Nanobody designs against a rosid protease inhibitor

The target, a protease inhibitor from rosids (possibly one domain of it): MTRNQLGPSQLADPSQLAETLIETKSEGKRSLKVTNCKGKSSWPELIGVKGTVAEATIERENPLVDAIIVLEGTPVTRDFLCDRVRVWVNTDGIVTQIPHIG

The starting nanobody, numbered sequentially along the chain rather than by an antibody scheme: QVQLQESGGGLVQAGGSLRLSCAASGRTFILNAMGWFRQAPGKEREFVAAVLLRLGITYYADSVKGRFTISRDNAKNTVFLQMNSLKPEDTAVYYCAGLSEHLNPRKLRYYDYWGKGTQVTVSS

Backbone model:
Amino acid sequence: MTRNQLGPSQLADPSQLAETLIETKSEGKRSLKVTNCKGKSSWPELIGVKGTVAEATIERENPLVDAIIVLEGTPVTRDFLCDRVRVWVNTDGIVTQIPHIG
Amino acid sequence: QVQLQESGGGLVQAGGSLRLSCAASGRTFILNAMGWFRQAPGKEREFVAAVLLRLGITYYADSVKGRFTISRDNAKNTVFLQMNSLKPEDTAVYYCAGLSEHLNPRKLRYYDYWGKGTQVTVSS
Repeated sequence: MTRNQLGPSQLADPSQLAETLIETKSEGKRSLKVTNCKGKSSWPELIGVKGTVAEATIERENPLVDAIIVLEGTPVTRDFLCDRVRVWVNTDGIVTQIPHIG
Repeated sequence: QVQLQESGGGLVQAGGSLRLSCAASGRTFILNAMGWFRQAPGKEREFVAAVLLRLGITYYADSVKGRFTISRDNAKNTVFLQMNSLKPEDTAVYYCAGLSEHLNPRKLRYYDYWGKGTQVTVSS
């Protein structure tokens, strides 16, 4: 069964279309399929970079995502979206965690 | 739960300046960002400027960079748009908007609170 239910976009989100997959059949498992998101999905090289620079870099390198600056310690939703990259920054606006799709 | 009220619009000659204000009231602590959008007759509403309220990071549309400055008064839940070197193409209704989620503050579709707008008219 496919359960890429966290992607809200009905617009041809390529990751959701490409992932019409992932089933476990009738073995009592109600698994959700994991949808692989399209394009670059992680930016380890951006740790220590200014958040606004990281934001621009991410959106240029994967035009399917929105990069969103978030201050460390901010409570956020625990969902997963293929079109979102949270850019965690400290109070100086410097990236403190590897940005990734999610 | 949040109310936004713009003020400061009016008629100004090209090259002039105006300062818009947006007062937020109600449950303002839920806001992550505030922004300004504008809509000229016959055109779609477009992004002008935004500020992340906790970090103070600002964003501007290319068409206004260097001429417009967004700022805020931390104590009064008020955001300002200083508009300098105004051009006739800046003529529009200007809307203050509030964004409560941690989403891209440049995108109109993410804003959940809107003021009623204030008219800015730049005569040539």

Every structure and outcome here comes from prediction, and none has been measured.

1. Q: What happens when the binder's CDR2 takes two mutations, R to G at position 54 and I to L at position 57? A: The design is far inferior by the score, so the starting nanobody remains the parent sequence. Neither R54 nor G54 has a steady contact. L57 still packs against target I69, as I57 does, and adds target T52. These contacts do not explain the drop, and either mutation could be responsible.

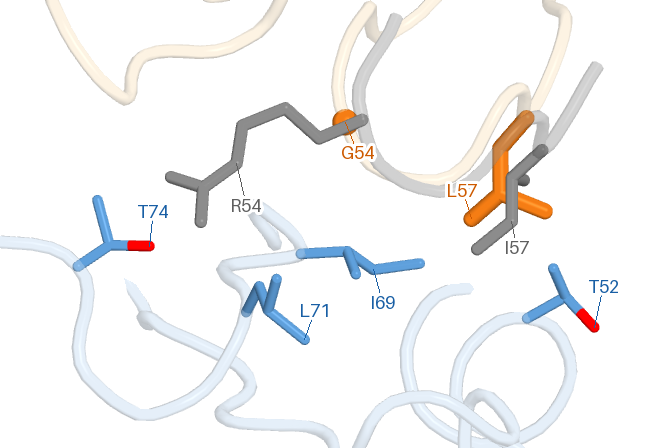
R to G at 54 and I to L at 57 near target T52, I69 and L71, with old side chains gray, new ones orange and target residues blue. Each close-up shows one of several predicted models, with close polar atoms joined by dashes; the text counts only contacts that most of the models share.

2. Q: How does Y to W at position 110, in CDR3, compare? A: It is about level by the score, and the parent sequence stays. Y110 hydrogen-bonds to target D66, whereas W110, lacking the hydroxyl, makes no lasting contact. Binder K107 meanwhile gains a salt bridge to D66, which may offset the loss.

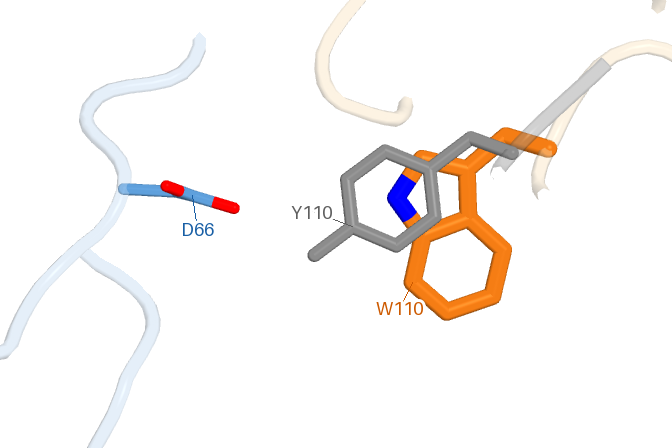
Y to W at 110, with target D66.

3. Q: And R to I at position 54, on its own? A: By the score this design is superior, and it becomes the parent sequence. Where R54 has no steady partner, I54 just grazes target L71. A nonpolar side chain probably suits the neighborhood of a leucine better than a charged one, though so light a contact is only a partial explanation.

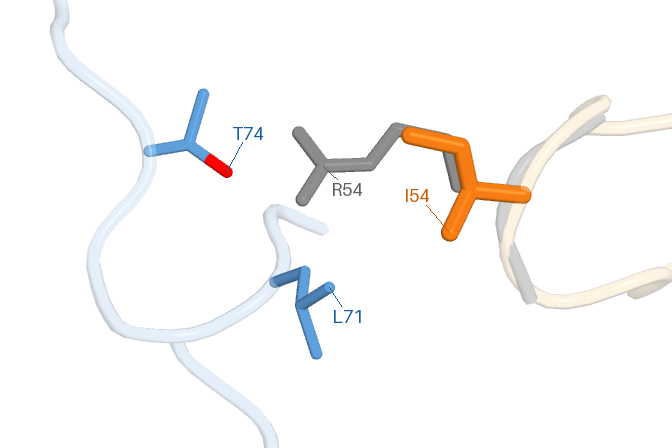
R to I at 54, with target L71 and T74.

4. Q: What comes of H to Y at position 102 together with L to M at position 103, both in CDR3? A: The pair is inferior by the score and is dropped. Y102 lies against target V70 and T74, just as H102 does. L103 only brushes target R3 and I68, while M103 packs against I68, and binder K107 gains a salt bridge to target D66. The contacts offer no clear reason for the decline.

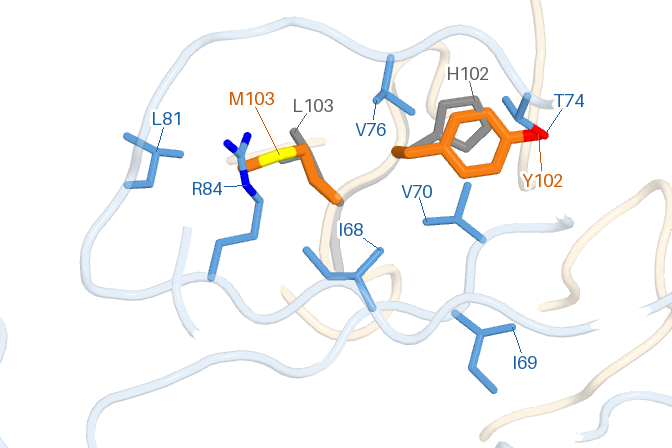
H to Y at 102 and L to M at 103, with target I68, V70 and T74.

5. Q: What does Y to D at position 59, in CDR2, do? A: The result is far inferior by the score, leaving the parent sequence in place. Binder Y59 both rests against target E55 and hydrogen-bonds to it. With D59, the prediction cannot place the nanobody with confidence. Losing the ring and its hydroxyl is the likely cause, and setting a negative charge near a glutamate may add to it.

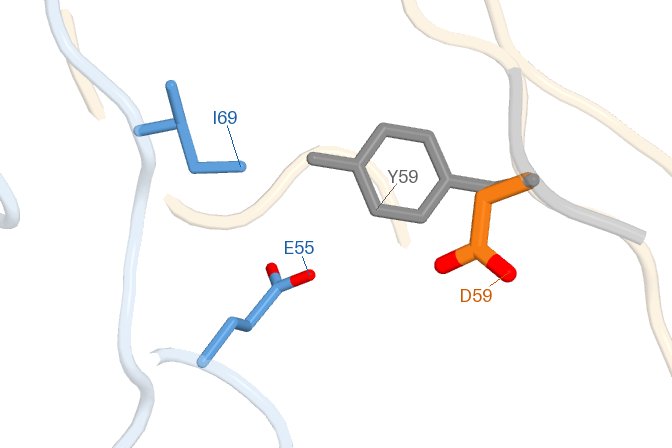
Y to D at 59, with target E55 and I69.

6. Q: How do two conservative mutations fare, I to V at position 57 and R to K at position 106 in CDR3? A: Together they are far inferior by the score, and neither is kept. K106 preserves the salt bridge that R106 makes with target E59. The shorter V57 packs against target T52 instead of I69. Losing I69 is a plausible cause, but the lysine cannot be cleared.

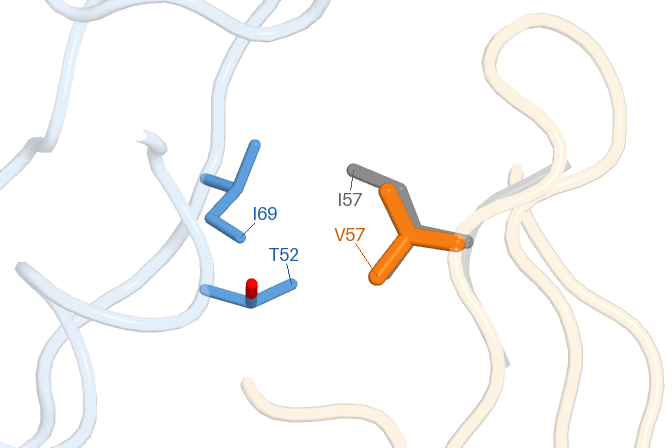
I to V at 57, with target T52 and I69.

7. Q: Suppose L to P at position 55, in CDR2, is combined with L to K at position 103? A: The score rates this far inferior, so the parent sequence holds. Binder L55 packs against target L71 and T91, and P55 retains only L71. K103 skims target I68 and loses the leucine's faint contact with R3. Proline may cover too little surface or reshape the loop, and lysine may suit I68 poorly; this design cannot separate the two.

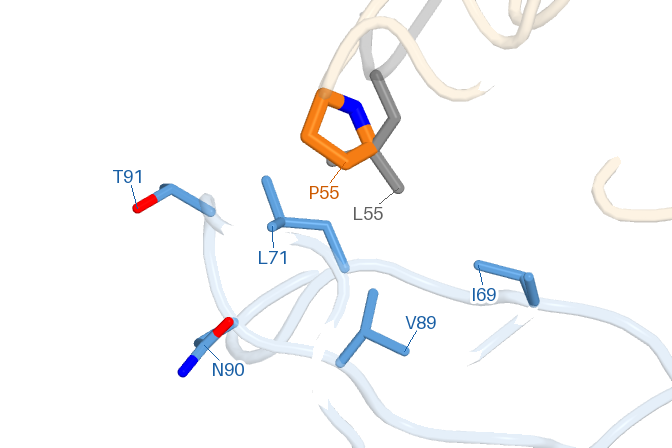
L to P at 55, with target L71 and T91.

8. Q: What about L to F at position 52 in CDR2, with N to V at position 104 in CDR3? A: This design is far inferior by the score and is set aside. In the parent sequence, binder L52 packs against target I69, and N104 lies against target D66 and hydrogen-bonds to it. The variant has no reliable binding position. Valine's side chain cannot make that bond, and phenylalanine may fit I69 less well, so either could contribute.

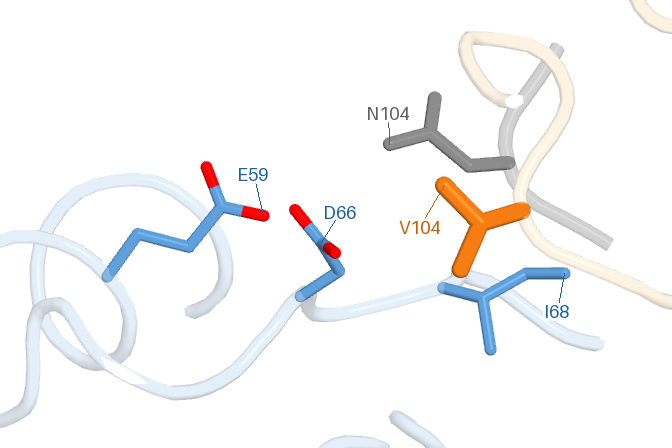
N to V at 104, with target E59, D66 and I68.

9. Q: Where does R to Q at position 106 leave the design? A: Far inferior by the score, with the parent sequence unchanged. The salt bridge from R106 to target E59 disappears, and neutral Q106 only grazes target E55. Binder K107 gains a bridge to target D66, evidently without making up the difference. This acidic patch seems to want a positive partner.

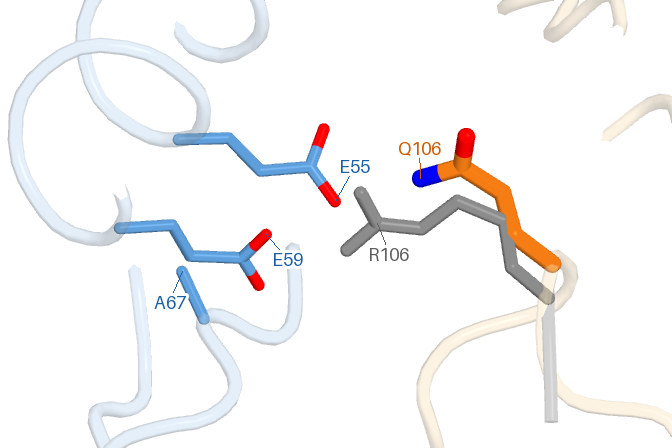
R to Q at 106, with target E55 and E59.

10. Q: What is the effect of I to Y at position 57? A: By the score it is far inferior, and I57 stays. The isoleucine packs against target I69, but with tyrosine no trustworthy complex emerges. A large ring may not fit here. Leucine and valine also appear in poorer designs, albeit with other mutations, so isoleucine's particular shape may matter.

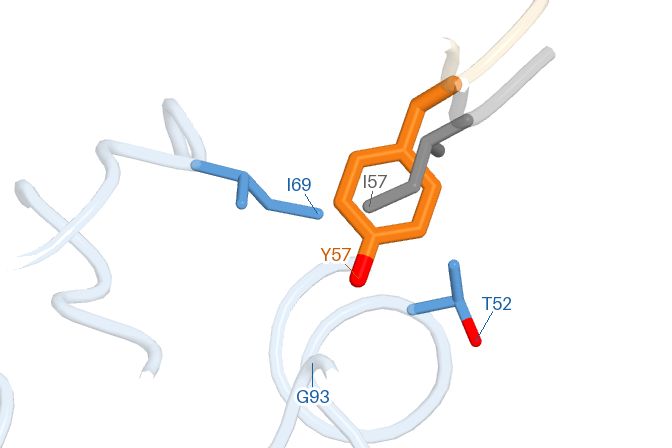
I to Y at 57, with target T52 and I69.

11. Q: How do Y to N at position 59 and N to H at position 104 do together? A: They are far inferior by the score and are discarded. Binder Y59 and N104 pack against and hydrogen-bond to target E55 and D66, respectively, and the variant's placement is uncertain. Both replacements can donate hydrogen bonds, but perhaps not with the same reach or geometry. Design 5 makes the loss of Y59 a suspect, without clearing H104.

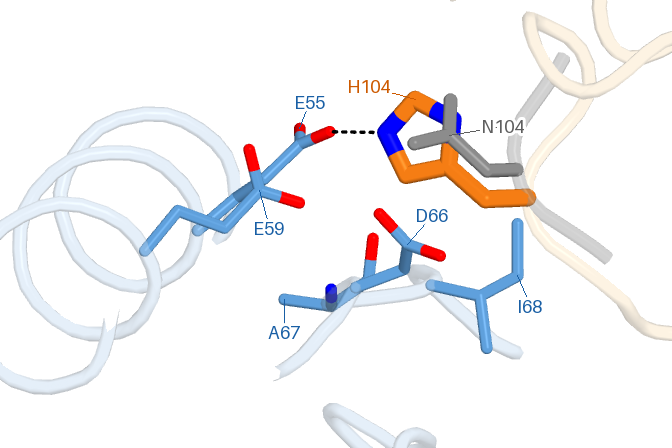
N to H at 104, with target E55, E59 and D66.

12. Q: What if L to T at position 55 accompanies Y to W at position 110? A: The combination is far inferior by the score, and the parent sequence stands. Binder L55 covers target L71 and T91, while Y110 packs against target R3 and hydrogen-bonds to D66. The variant cannot be placed confidently. Since W110 alone makes little difference in design 2, suspicion falls on threonine, which is probably too short and polar to stand in for leucine.

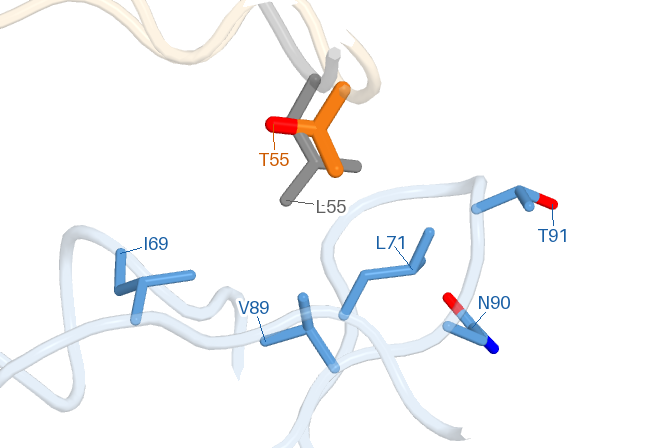
L to T at 55, with target L71, V89 and T91.

13. Q: How does L to Y at position 52 turn out? A: It is inferior by the score, so L52 is retained. Y52 keeps the leucine's packing against target I69 and even adds a hydrogen bond to that residue's backbone. An extra bond is thus no guarantee of a gain. The ring may fit less comfortably, although the contacts do not show it.

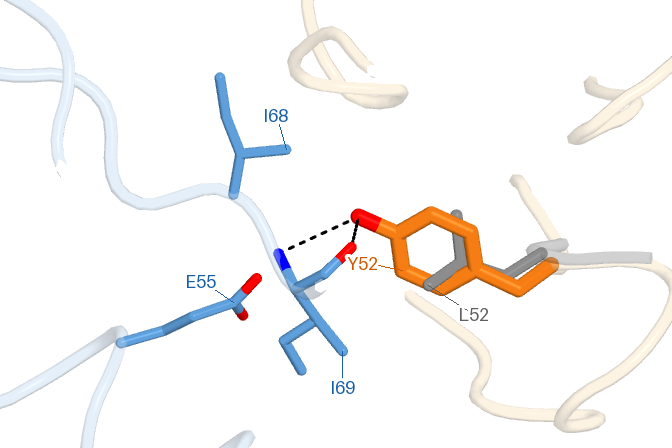
L to Y at 52, with target I68 and I69.

14. Q: What follows from L to Y at position 103 with N to K at position 104? A: The score finds this design superior, and it is the new parent sequence. Y103 packs against target I68, which L103 only brushes. K104 gives up the asparagine's hydrogen bond to target D66 but still lies against it, forms salt bridges with target E55 and E59, and hydrogen-bonds to the backbone of A67. Elsewhere, binder L55 adds target V89, K107 bridges to D66, and Y110 loses its bond to D66. A long, positive side chain plausibly suits the acidic cluster, and a broad ring the isoleucine, but neither mutation is tested alone.

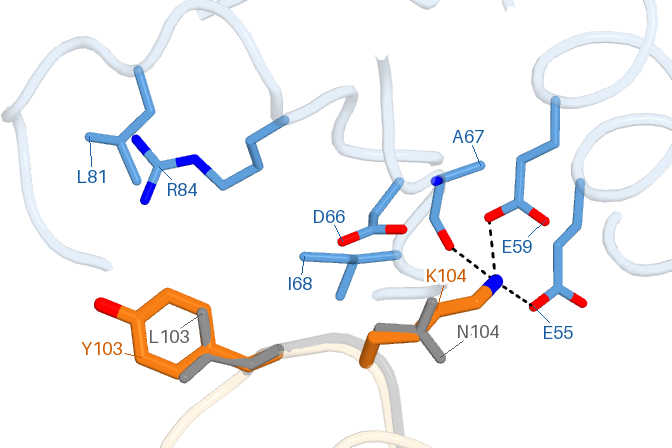
L to Y at 103 and N to K at 104, with target E55, E59, D66, A67 and I68.

15. Q: How does CDR2 respond to L to F at position 55 and I to M at position 57? A: The design is far inferior by the score, and both mutations are dropped. In the parent sequence, binder L55 packs against target L71, V89 and T91, and I57 against T52 and I69. The variant yields no dependable arrangement. Both replacements are hydrophobic, which suggests that shape also matters in at least one of these places.

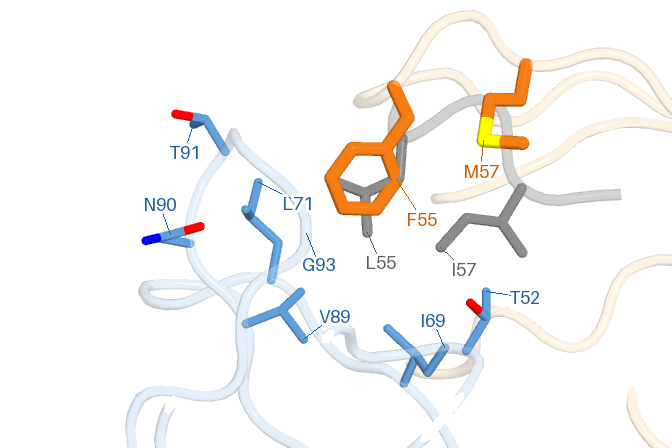
L to F at 55 and I to M at 57, with target T52, I69, L71, V89 and T91.

16. Q: What does Y to G at position 59 give? A: A design far inferior by the score, so the parent sequence is kept. Glycine has no side chain to reproduce the packing and hydrogen bond with target E55, and the binding position becomes uncertain. As glycine brings no charge, the common thread with designs 5 and 11 appears to be the missing tyrosine itself.

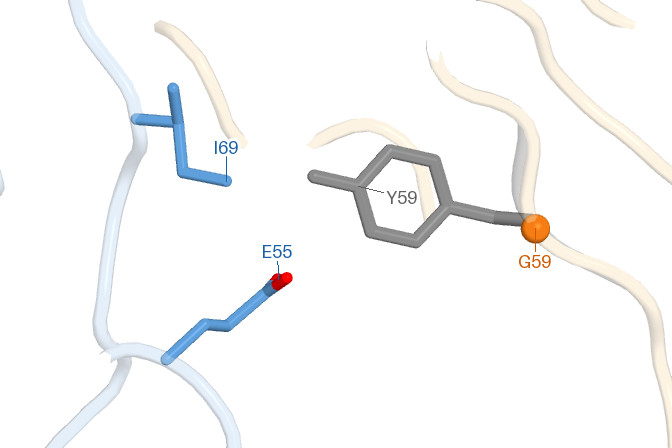
Y to G at 59, with the variant laid onto the earlier design's pose and target E55 and I69 drawn.

17. Q: And L to H at position 52? A: By the score, histidine is far inferior, and leucine stays. Packing against target I69 dwindles to a light touch, and binder Y59 loses its hydrogen bond to target E55, so the disturbance appears to spread. All three rings tried at 52 belong to poorer designs, suggesting a preference for an aliphatic side chain.

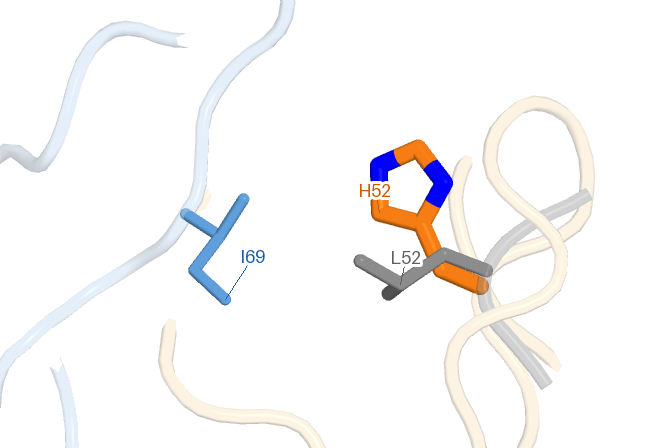
L to H at 52, with target I69.

18. Q: What happens with N to T at position 32, in CDR1, and H to P at position 102? A: This pair is superior by the score and is carried into the parent sequence. N32 has no steady contact, while T32 lightly touches target T74. P102 keeps the histidine's packing against target V70 and T74 and adds V76, and binder I54 now packs against target L71. Proline's compact, nonpolar ring may suit the valines and steady CDR3, though the gain cannot be assigned to one mutation.

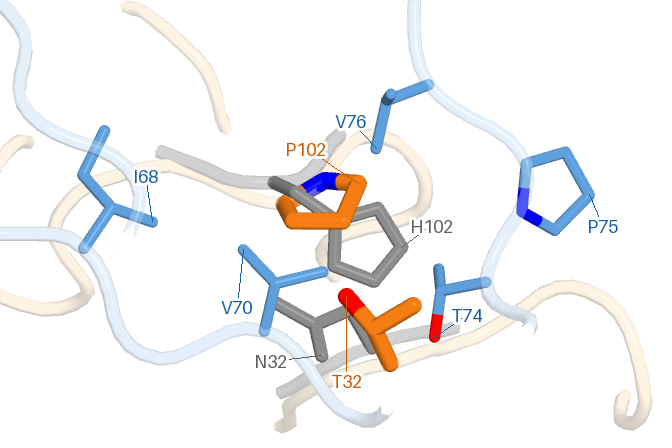
N to T at 32 and H to P at 102, with target V70, T74 and V76.

19. Q: How do L to Y at position 55 and Y to R at position 103 compare? A: They are far inferior by the score, and the parent sequence is unchanged. Binder L55 packs against target L71, V89 and T91, and Y103 against I68; with both replaced, no convincing complex is predicted. Tyrosine may be too bulky at 55, or arginine too polar beside I68.

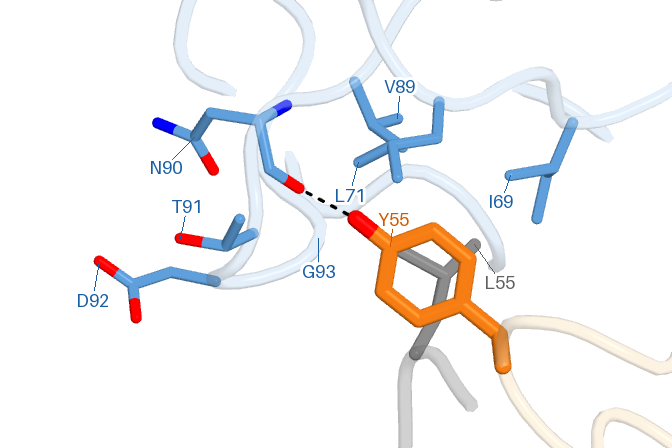
L to Y at 55, with target L71, V89 and T91.

The best overall is design 18, far superior to the start by the score and with a confidently predicted interface. It carries N to T at 32, R to I at 54, H to P at 102, L to Y at 103 and N to K at 104.

Its sequence: QVQLQESGGGLVQAGGSLRLSCAASGRTFILTAMGWFRQAPGKEREFVAAVLLILGITYYADSVKGRFTISRDNAKNTVFLQMNSLKPEDTAVYYCAGLSEPYKPRKLRYYDYWGKGTQVTVSS

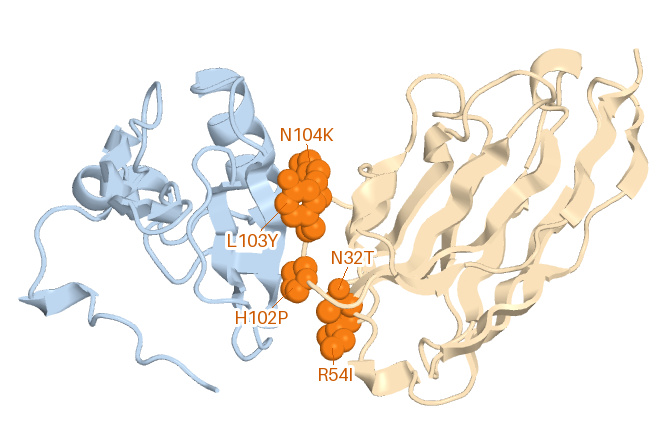
The whole final complex, with the target pale blue, the binder pale orange and side chains that differ from the start as orange spheres.

What, then, does this target want from a binder? In CDR2, the predictions favor branched aliphatic side chains: binder L52 and I57 on target I69, I54 on target L71, and L55 across target L71, V89 and T91. They also favor binder Y59, whose ring and hydroxyl meet target E55.

In CDR3, they favor nonpolar surface from binder P102 on target V70, T74 and V76, and from Y103 on target I68, alongside complementary charges. Binder K104 pairs with target E55 and E59, K107 with target D66, and the unmutated E101 with target R86. Binder R106 also seems worth keeping, although it is tested only before K104 arrives and is not among the final contacts.

The predictions disfavor replacing Y59, putting rings at 52 or 57, and removing the charge at 106. Replacing L55 or putting a positive charge at 103 also looks unfavorable, though that evidence comes only from paired mutations.